# Shaping a nanobody against an antibiotic biosynthesis monooxygenase

How do you grip a surface that is both oily and charged? Burying a hydrophobic patch releases water and usually pays, while burying a charge costs energy unless a partner is waiting. Our target, an antibiotic biosynthesis monooxygenase from Actinomycetes, mixes both kinds of chemistry across a site built mostly from helices and strands.

The target sequence is: MPVVYRVDKFQVPEAVRDEFWGHVRRTHEILRHQHGFLDDALLEQHSGPGRFNAVTIVRWSSEDDLPAARAAAEAGHRKAGFTPAAFFARTGIEADVANYVETTSG

The starting nanobody is: EVQLVESGGGVVQPGGSLRLSCAASGFTLSSYFMYWYRQAAGIERELIAAITTRGVTEYVDSVKGRFTISRDNSENTMYLQMNSLRAEDTGLYYCARPEYPDDDPWYGDPLIWGQGTLVTVSS

Here is the predicted structure of the unmutated complex.
């Protein structure tokens, strides 16, 4: 099974920037304890005309690890009283989410 | 419109089997990560099984080896085969879909749910 890159791109209004990154860090702390987590990157747009100003990347050893990661994140959010969908609706943050694998021949 | 309809629930003795169906309309089921959840009385619903867009399946420990998730793309339907049922499996079973095909940002609760189908395991 190839390594999977989960890439989330966000358009984050300036007014909620610090709150947004706080939630990202808490979520990624849950993920780093899951089986198959390899590493992550939390990126802010430095320059260029791209429409997304924040990007998060998590590398997973296999697609098989994703459902357990979801279960852990759901449990962690529930424990914290945090509802991601409500947060995105309130702040107007747009997201673009996909999983990628490397194109190099194996 | 996007809709999920569960069926196949019923009353069964311990050790018995049931097959649940989740019929999807308004979208192509195989283009989304899909989930089965269950809710026992007095408890929040819990994720029990998942299938990815590529057909990879995962299960929580309490059902692993007894439950099998599958799908039939020609019928736009997902299934949960439940074998060796136990009293603790009693509950309302839901299928669910995230907003995004490859799951939701920060893995929030799925946005689209069916109405559920009741499974009762009793002697």
């Amino acid at each position: 099974m190839p390594v999977v890159y989960r890439v989330d791109k966000f358009q984050v209004p300036e007014a909620v920037r610090d709150e947004f990154w706080g939630h990202v860090r808490r979520t990624h702390e849950i993920l780093r304890h899951q089986h198959g987590f390899l590493d992550d990157a939390l990126l802010e747009q430095h320059s260029g005309p791209g429409r997304f100003n924040a990007v998060t990347i998590v590398r997973w050893s296999s697609e098989d690890d994703l459902p357990a990661a979801r279960a852990a994140a759901e449990a962690g959010h529930r424990k914290a009283g945090f509802t991601p969908a409500a947060f995105f609706a309130r702040t107007g943050i747009e997201a673009d989410v996909a999983n990628y694998v490397e194109t190099t021949s194996g | 419109e996007v809709q999920l309809v569960e069926s196949g629930g019923g009353v069964v003795q311990p050790g018995g089997s049931l097959r649940l169906s989740c019929a999807a309309s308004g979208f192509t089921l195989s283009s989304y990560f899909m989930y089965w959840y269950r809710q026992a009385a007095g408890i929040e619903r819990e994720l029990i099984a998942a299938i990815t867009t590529r057909g990879v399946t995962e299960y929580v420990d309490s059902v692993k080896g007894r439950f099998t998730i599958s799908r039939d793309n020609s019928e736009n339907t997902m299934y949960l085969q439940m074998n060796s049922l136990r009293a603790e499996d009693t509950g309302l079973y839901y299928c669910a879909r995230p907003e995004y095909p490859d799951d939701d940002p920060w893995y929030g609760d799925p946005l689209i749910w069916g109405q559920g189908t009741l499974v009762t395991v009793s002697s």

Every structure and outcome here is a computed prediction, and none comes from an assay. Numbering runs sequentially along each chain, without an antibody scheme.

At the start, the binder's CDR1 and CDR2 loops and part of its framework lie along the target's helical stretch from E63 to R78. CDR3 reaches toward target strand residues R6, F10 and V97. We build each design on the best so far, the reference, and compare it with that reference.

## 1. D104->S and W106->I

Can you tell me if D104->S and W106->I, both in CDR3, compromise binding? They don't; predicted binding is far stronger, and this becomes the reference. S104 keeps a backbone hydrogen bond to target R6 and adds a side-chain bond and packing. W106 fills a hydrophobic pocket around target F10, F82 and F88, whereas I106 rests on target R6 and L31. The whole pose shifts, and we cannot credit either mutation alone.

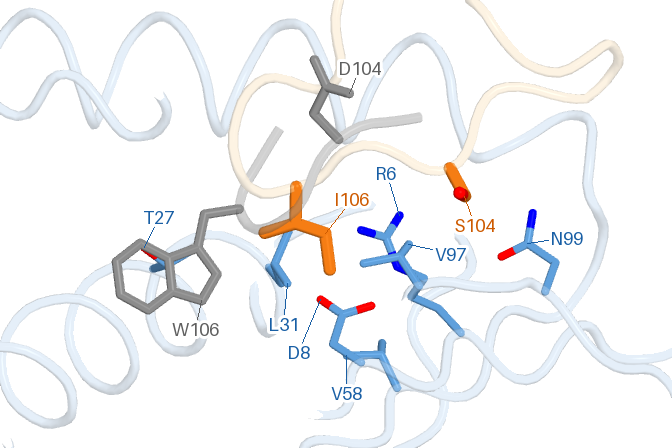
W106->I and D104->S near target R6, T27 and L31, with old side chains gray, new ones orange and target residues blue. Throughout, dashed lines are the polar contacts of just the one model drawn; the text follows the consensus of the predictions, so the two can differ.

## 2. D102->H and D103->L

Do D102->H and D103->L in CDR3 leave binding intact? No, they are predicted to impair it, so we keep neither. H102 replaces a like-charge approach to target E63 with a hydrogen bond. L103, however, gives up a salt bridge with target R70 to lean on A98, and that loss may outweigh the gain.

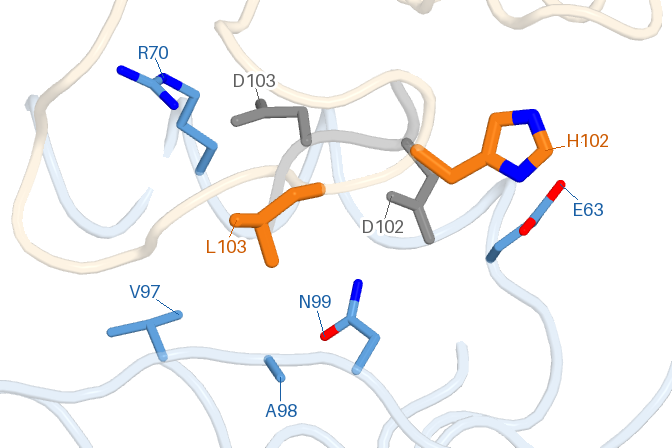
D102->H and D103->L with target E63, R70 and A98.

## 3. A50->S

Is binding better after A50->S in CDR2, or not? It is computed to be worse, and alanine stays. Both side chains touch target P67, but a hydroxyl probably suits that nonpolar ring less well. CDR3 also rearranges, with binder S104 losing its hydrogen bonds to target R6.

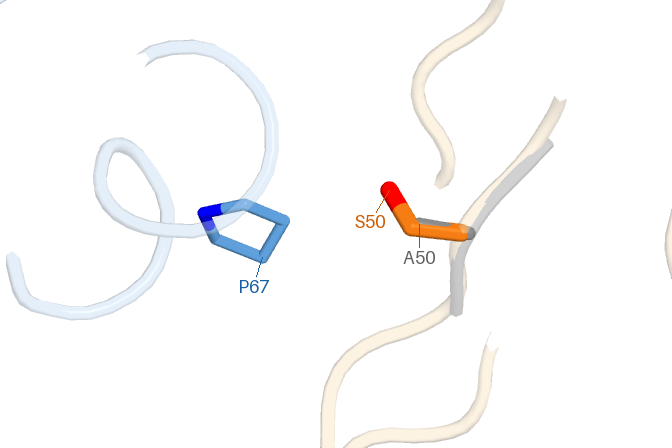
A50->S beside target P67.

## 4. A50->V

Would you say A50->V compromises binding? Yes, severely in the prediction, and the reference stands. Alanine's methyl sits against target P67, while the valine design finds no reliable bound arrangement. Since valine is also nonpolar, its branched bulk is the likely problem.

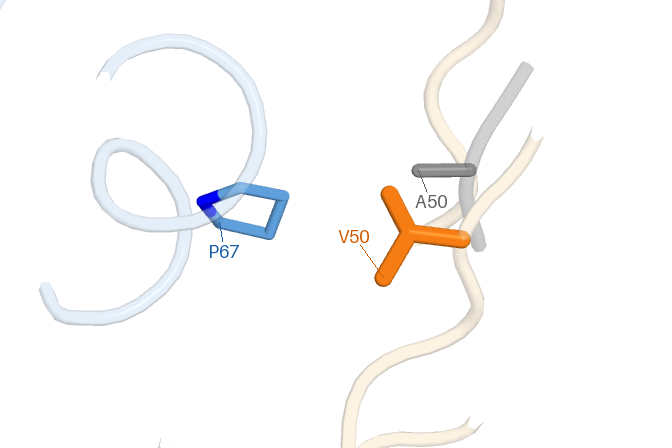
A50->V beside target P67.

## 5. E58->F

Does E58->F in CDR2 leave binding intact? Yes, and it improves predicted binding, so we carry it forward. Glutamate only grazes target A68, while phenylalanine covers P67, A68 and A71. These small helix residues appear to offer a nonpolar shelf for a ring.

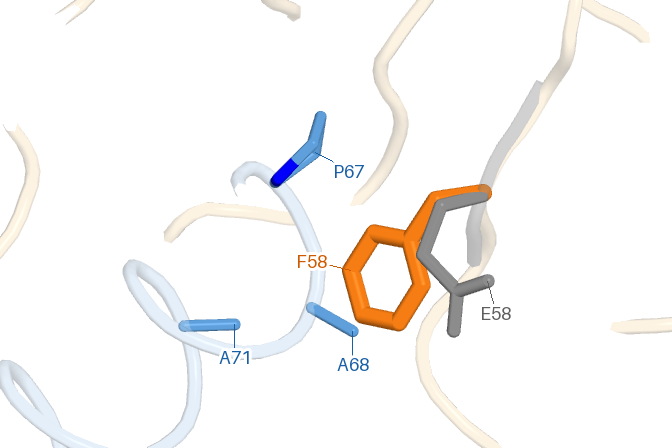
E58->F with target P67, A68 and A71.

## 6. A50->F and R54->V

Is binding better after A50->F and R54->V in CDR2? No, it is predicted to be far worse, and both are dropped. In the reference, A50 meets target P67 and R54 forms a salt bridge with target D64. The new design has no dependable placement. Crowding at position 50 is plausible given design 4, though the lost charge may contribute.

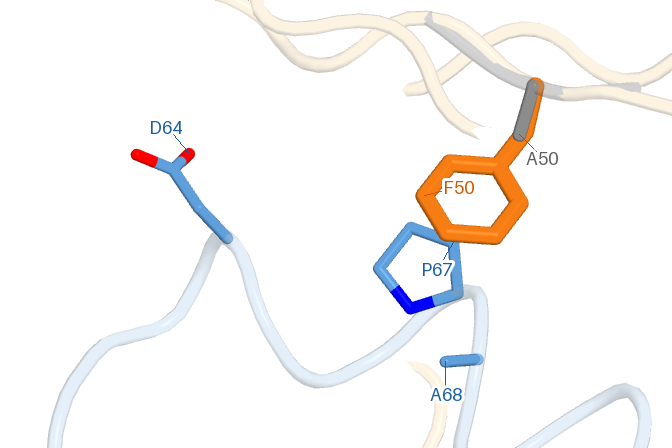
A50->F laid onto the earlier design's pose, near target D64, P67 and A68.

## 7. F58->E, D102->N and S104->D

Do F58->E, D102->N and S104->D compromise binding? Yes, modelled binding falls sharply, and we keep the reference. Position 58 loses target P67 and A71, undoing design 5, and N102 holds target N99 by a backbone bond only. D104 trades serine's side-chain bond to target R6 for a salt bridge with R70, which does not rescue the combination.

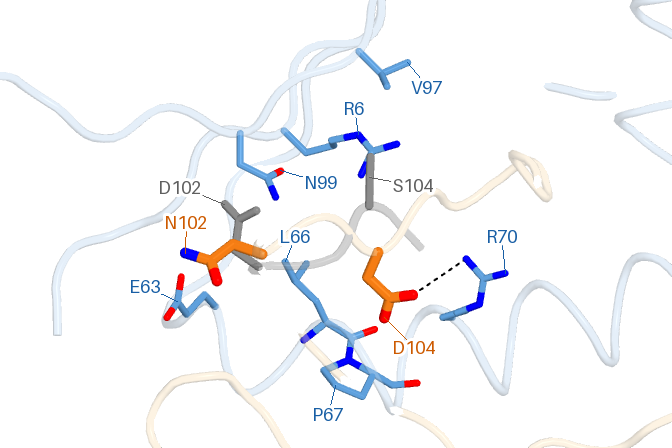
S104->D and D102->N near target R6, R70 and N99.

## 8. Y107->S

Does binding survive Y107->S in CDR3 intact? No, it is predicted to weaken, so tyrosine stays. In the reference, Y107 occupies the pocket that W106 fills at the start, touching target F10, T27, F82, P84 and F88. Serine scarcely reaches the walls, probably leaving that hydrophobic space unfilled.

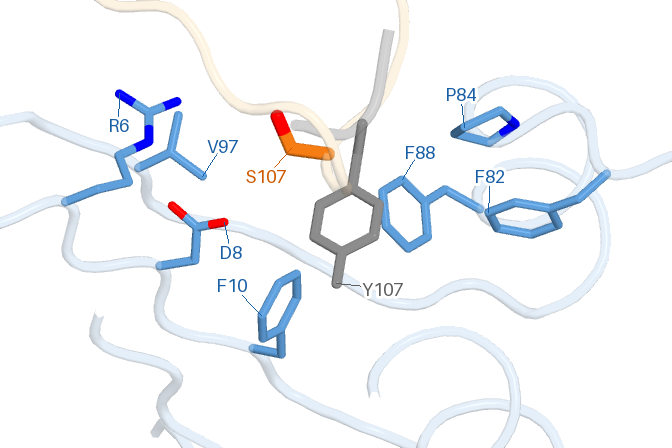
Y107->S with target F10, F82, P84 and F88.

## 9. R54->K, F58->R and D102->H

Are we better off after R54->K, F58->R and D102->H, or not? We are not; computed binding is far worse, and none is kept. K54 moves its salt bridge from target D64 to E63, which H102 also bonds to. R58 abandons the ring's packing on target P67, A68 and A71, a likely cost that this design does not isolate.

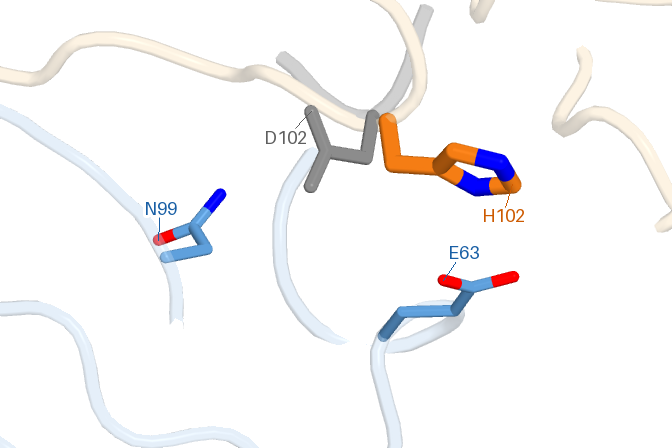
D102->H with target E63 and N99.

## 10. Y107->W

Can you tell me if Y107->W compromises binding? No, predicted binding is about the same, and the reference stays. Tryptophan retains target F10, F82, P84 and F88, exchanging T27 and H77 for V24 and a hydrogen bond to D8. The pocket seems to accept either large aromatic.

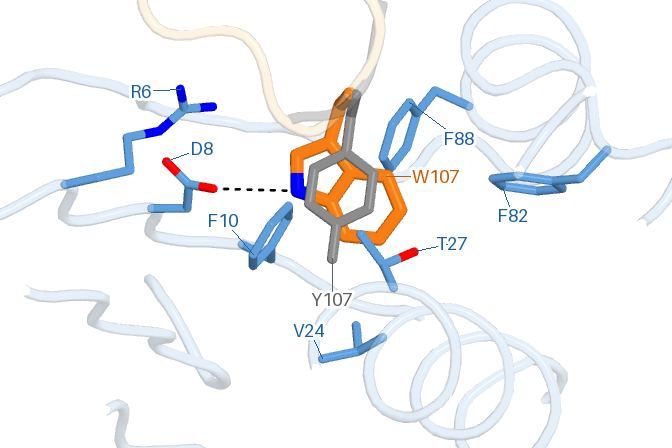
Y107->W among target D8, F10, V24 and F88.

## 11. T52->K and S104->E

Do T52->K in CDR2 and S104->E in CDR3 leave binding intact? No, the predicted damage is large, and we discard both. In the reference, T52 hydrogen-bonds to target D64 and S104 to target R6. The new charges look complementary, yet no convincing complex emerges, perhaps because the longer chains do not fit.

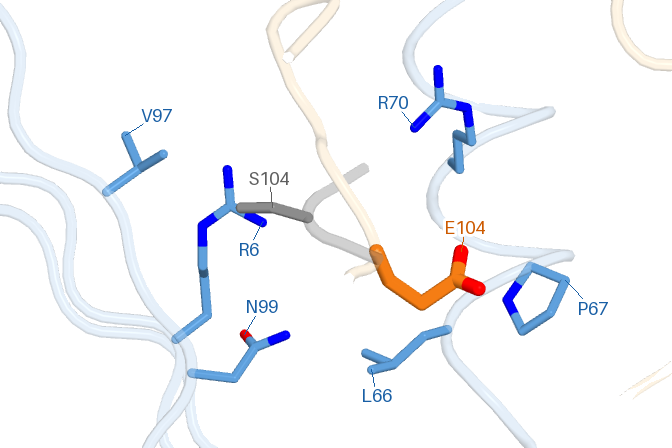
S104->E near target R6, L66 and R70.

## 12. T52->I, P105->S and D109->G

Is binding better after T52->I, P105->S and D109->G? It is essentially unchanged in the model, so the reference holds. I52 packs on target D64 and P67 without threonine's hydrogen bond. S105 swaps packing on target L66 and R70 for a backbone bond to R70, and G109 loses a salt bridge with target R6. The contacts do not explain why these losses are tolerated.

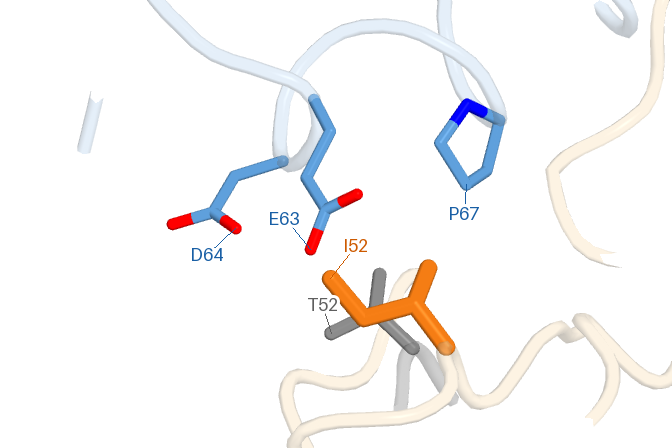
T52->I with target E63, D64 and P67.

## 13. S104->N

Does S104->N compromise binding? No, predicted binding holds about level, and we keep serine. Asparagine retains the backbone bond to target R6 and packs against R6, L66 and N99, which may offset losing the hydroxyl's bond.

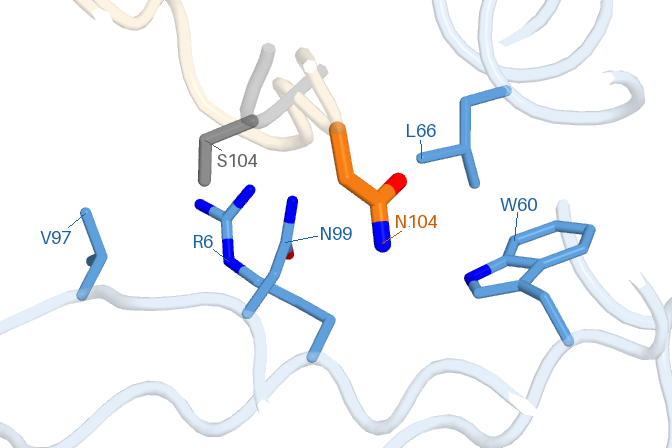
S104->N with target R6, L66 and N99.

## 14. S104->Q

Does the longer amide of S104->Q leave binding intact? Yes, computed binding is essentially untouched, and serine again stays. Glutamine keeps only the backbone bond to target R6, suggesting that serine's side-chain bond is dispensable.

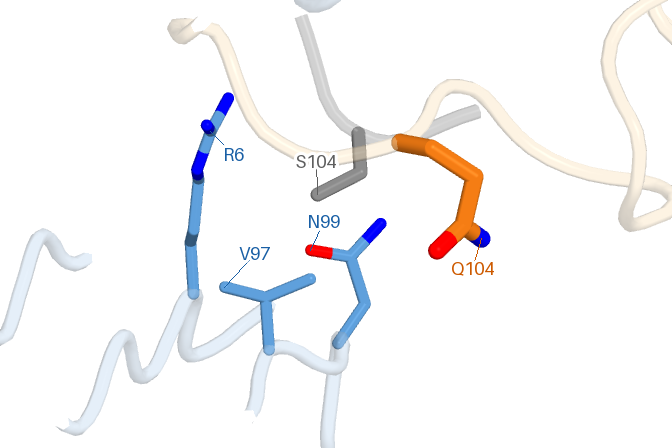
S104->Q with target R6, V97 and N99.

## 15. F33->N, S104->D and D109->E

Is binding better after F33->N, S104->D and D109->E, or not? The prediction is worse, so none carries forward. D104 and E109 both form salt bridges with target R6. But N33 in CDR1 loses the ring's hold on target E63, L66 and P67, and E109 loses a backbone bond to target R70. Charge pairing apparently fails to compensate.

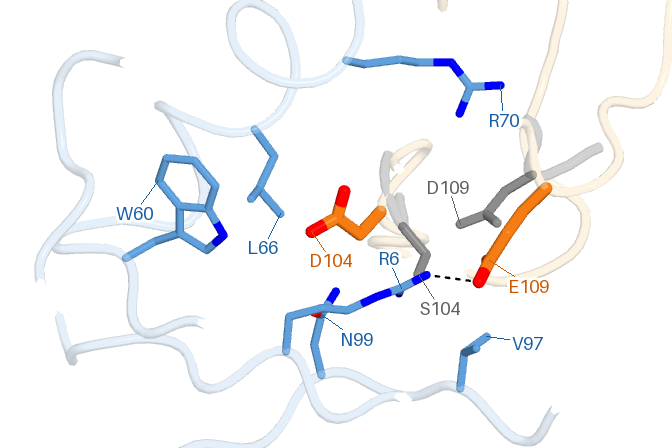
S104->D and D109->E near target R6, L66 and R70.

## 16. Y107->F, D109->K and L111->F

Would you expect Y107->F, D109->K and L111->F in CDR3 to compromise binding? In the model they do, and the reference stands. F107 stays in the pocket but loses target T27 and H77, while F111 touches target R70 as leucine does. K109 forfeits the bonds to target R6 and R70, and those arginines may repel it.

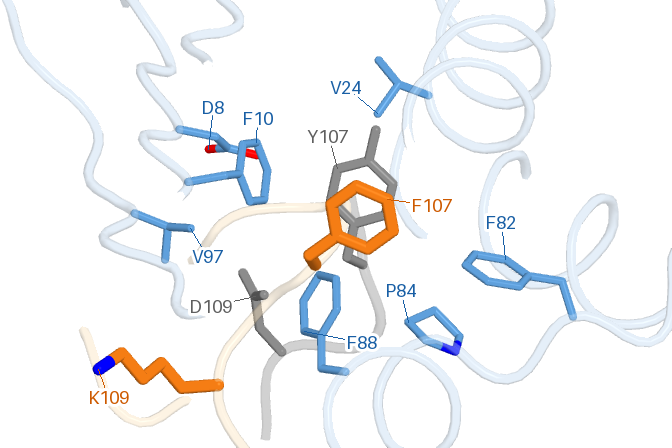
Y107->F and D109->K, shown with target F10, F82 and F88.

## 17. R54->G and D102->N

Do R54->G and D102->N leave binding intact? Yes, predicted binding hardly moves, and the reference is unchanged. G54 loses packing on target M1 and the salt bridge with D64. N102 gives up bonds to target N99 but turns a like-charge encounter with E63 into a hydrogen bond. The effects may cancel, or each may be small.

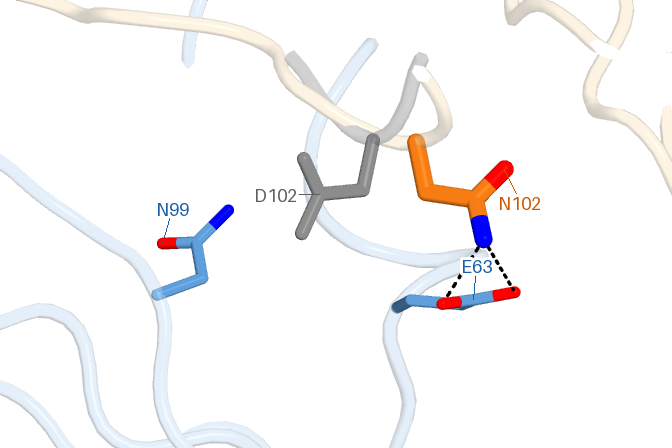
D102->N with target E63 and N99.

## 18. R54->N, F58->W and I106->D

Is binding better after R54->N, F58->W and I106->D? Yes, it is predicted to be better, and all three enter the reference. N54 replaces a salt bridge with hydrogen bonds to target E63 and D64, and W58 keeps a ring on target A68 and A71. D106 leaves target L31, which binder P105 now covers, and sits near the like charge of target D8. That looks unfavorable, so we cannot assume that every mutation helps.

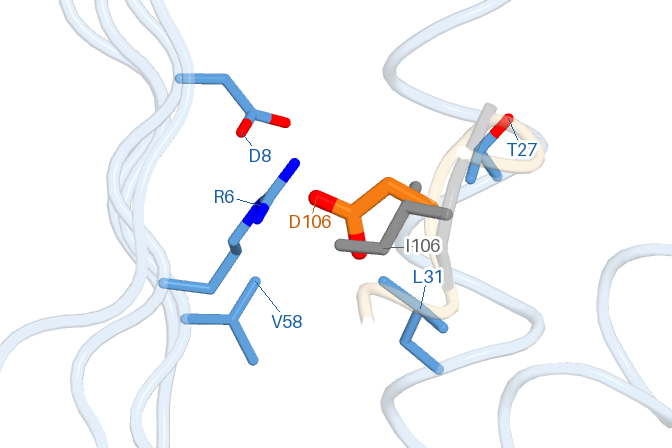
I106->D near target R6, D8 and L31.

## 19. T52->L, W58->L and D103->E

Can you tell me if T52->L, W58->L and D103->E compromise binding? Yes, predicted binding suffers greatly, and none is kept. In the reference, T52 bonds to target D64, W58 covers target A68 and A71, and D103 pairs with target R70. With all three altered, no trustworthy pose remains to show which matters most.

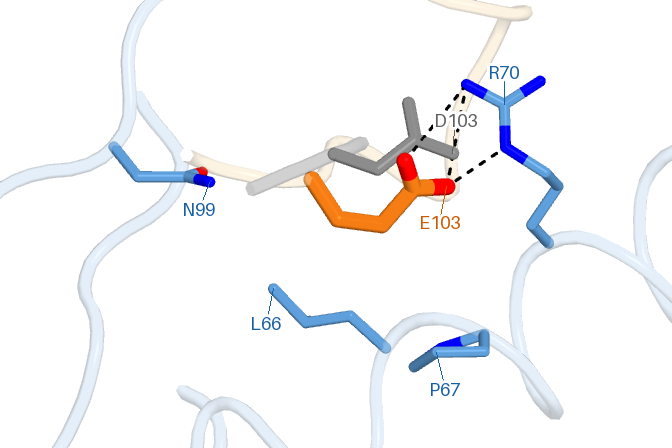
D103->E near target L66, R70 and N99.

## What does this target want?

Design 18 is the best overall and is predicted to bind far better than the start. Its net mutations are R54->N, E58->W, D104->S and W106->D.

Its sequence is: EVQLVESGGGVVQPGGSLRLSCAASGFTLSSYFMYWYRQAAGIERELIAAITTNGVTWYVDSVKGRFTISRDNSENTMYLQMNSLRAEDTGLYYCARPEYPDDSPDYGDPLIWGQGTLVTVSS

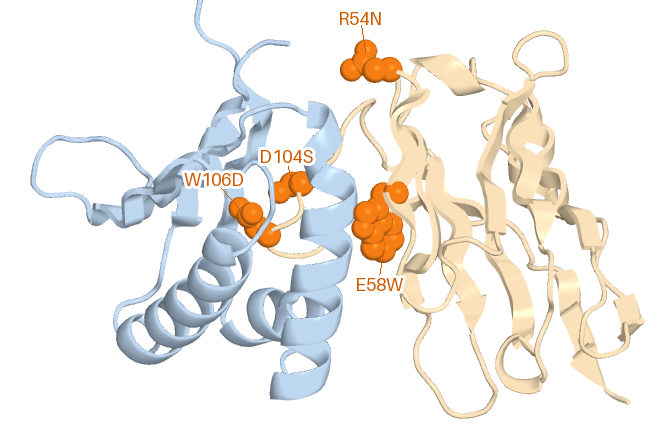
The whole final complex, with the target pale blue, the binder pale orange and side chains that differ from the start as orange spheres.

The predictions favor an aromatic ring at binder position 58, over target A68 and A71, and tyrosine or tryptophan at binder 107, in the pocket lined by target F82, P84 and F88. Against target P67, they favor alanine at binder 50, with binder F33 packing alongside.

Around this packing, the preferred design pairs binder D103 with target R70 and binder D109 with target R6, although one combination loses the latter pair at no clear cost. Binder T52 and N54 offer neutral hydrogen-bonding groups to the target's acidic E63 and D64 patch. At binder 104, serine, asparagine and glutamine fare about equally.

The predictions argue against enlarging binder position 50, shrinking 107 to serine or removing the ring at 58. They also lean against an acid at 104 and lysine at 109, though that evidence comes only from combined mutations.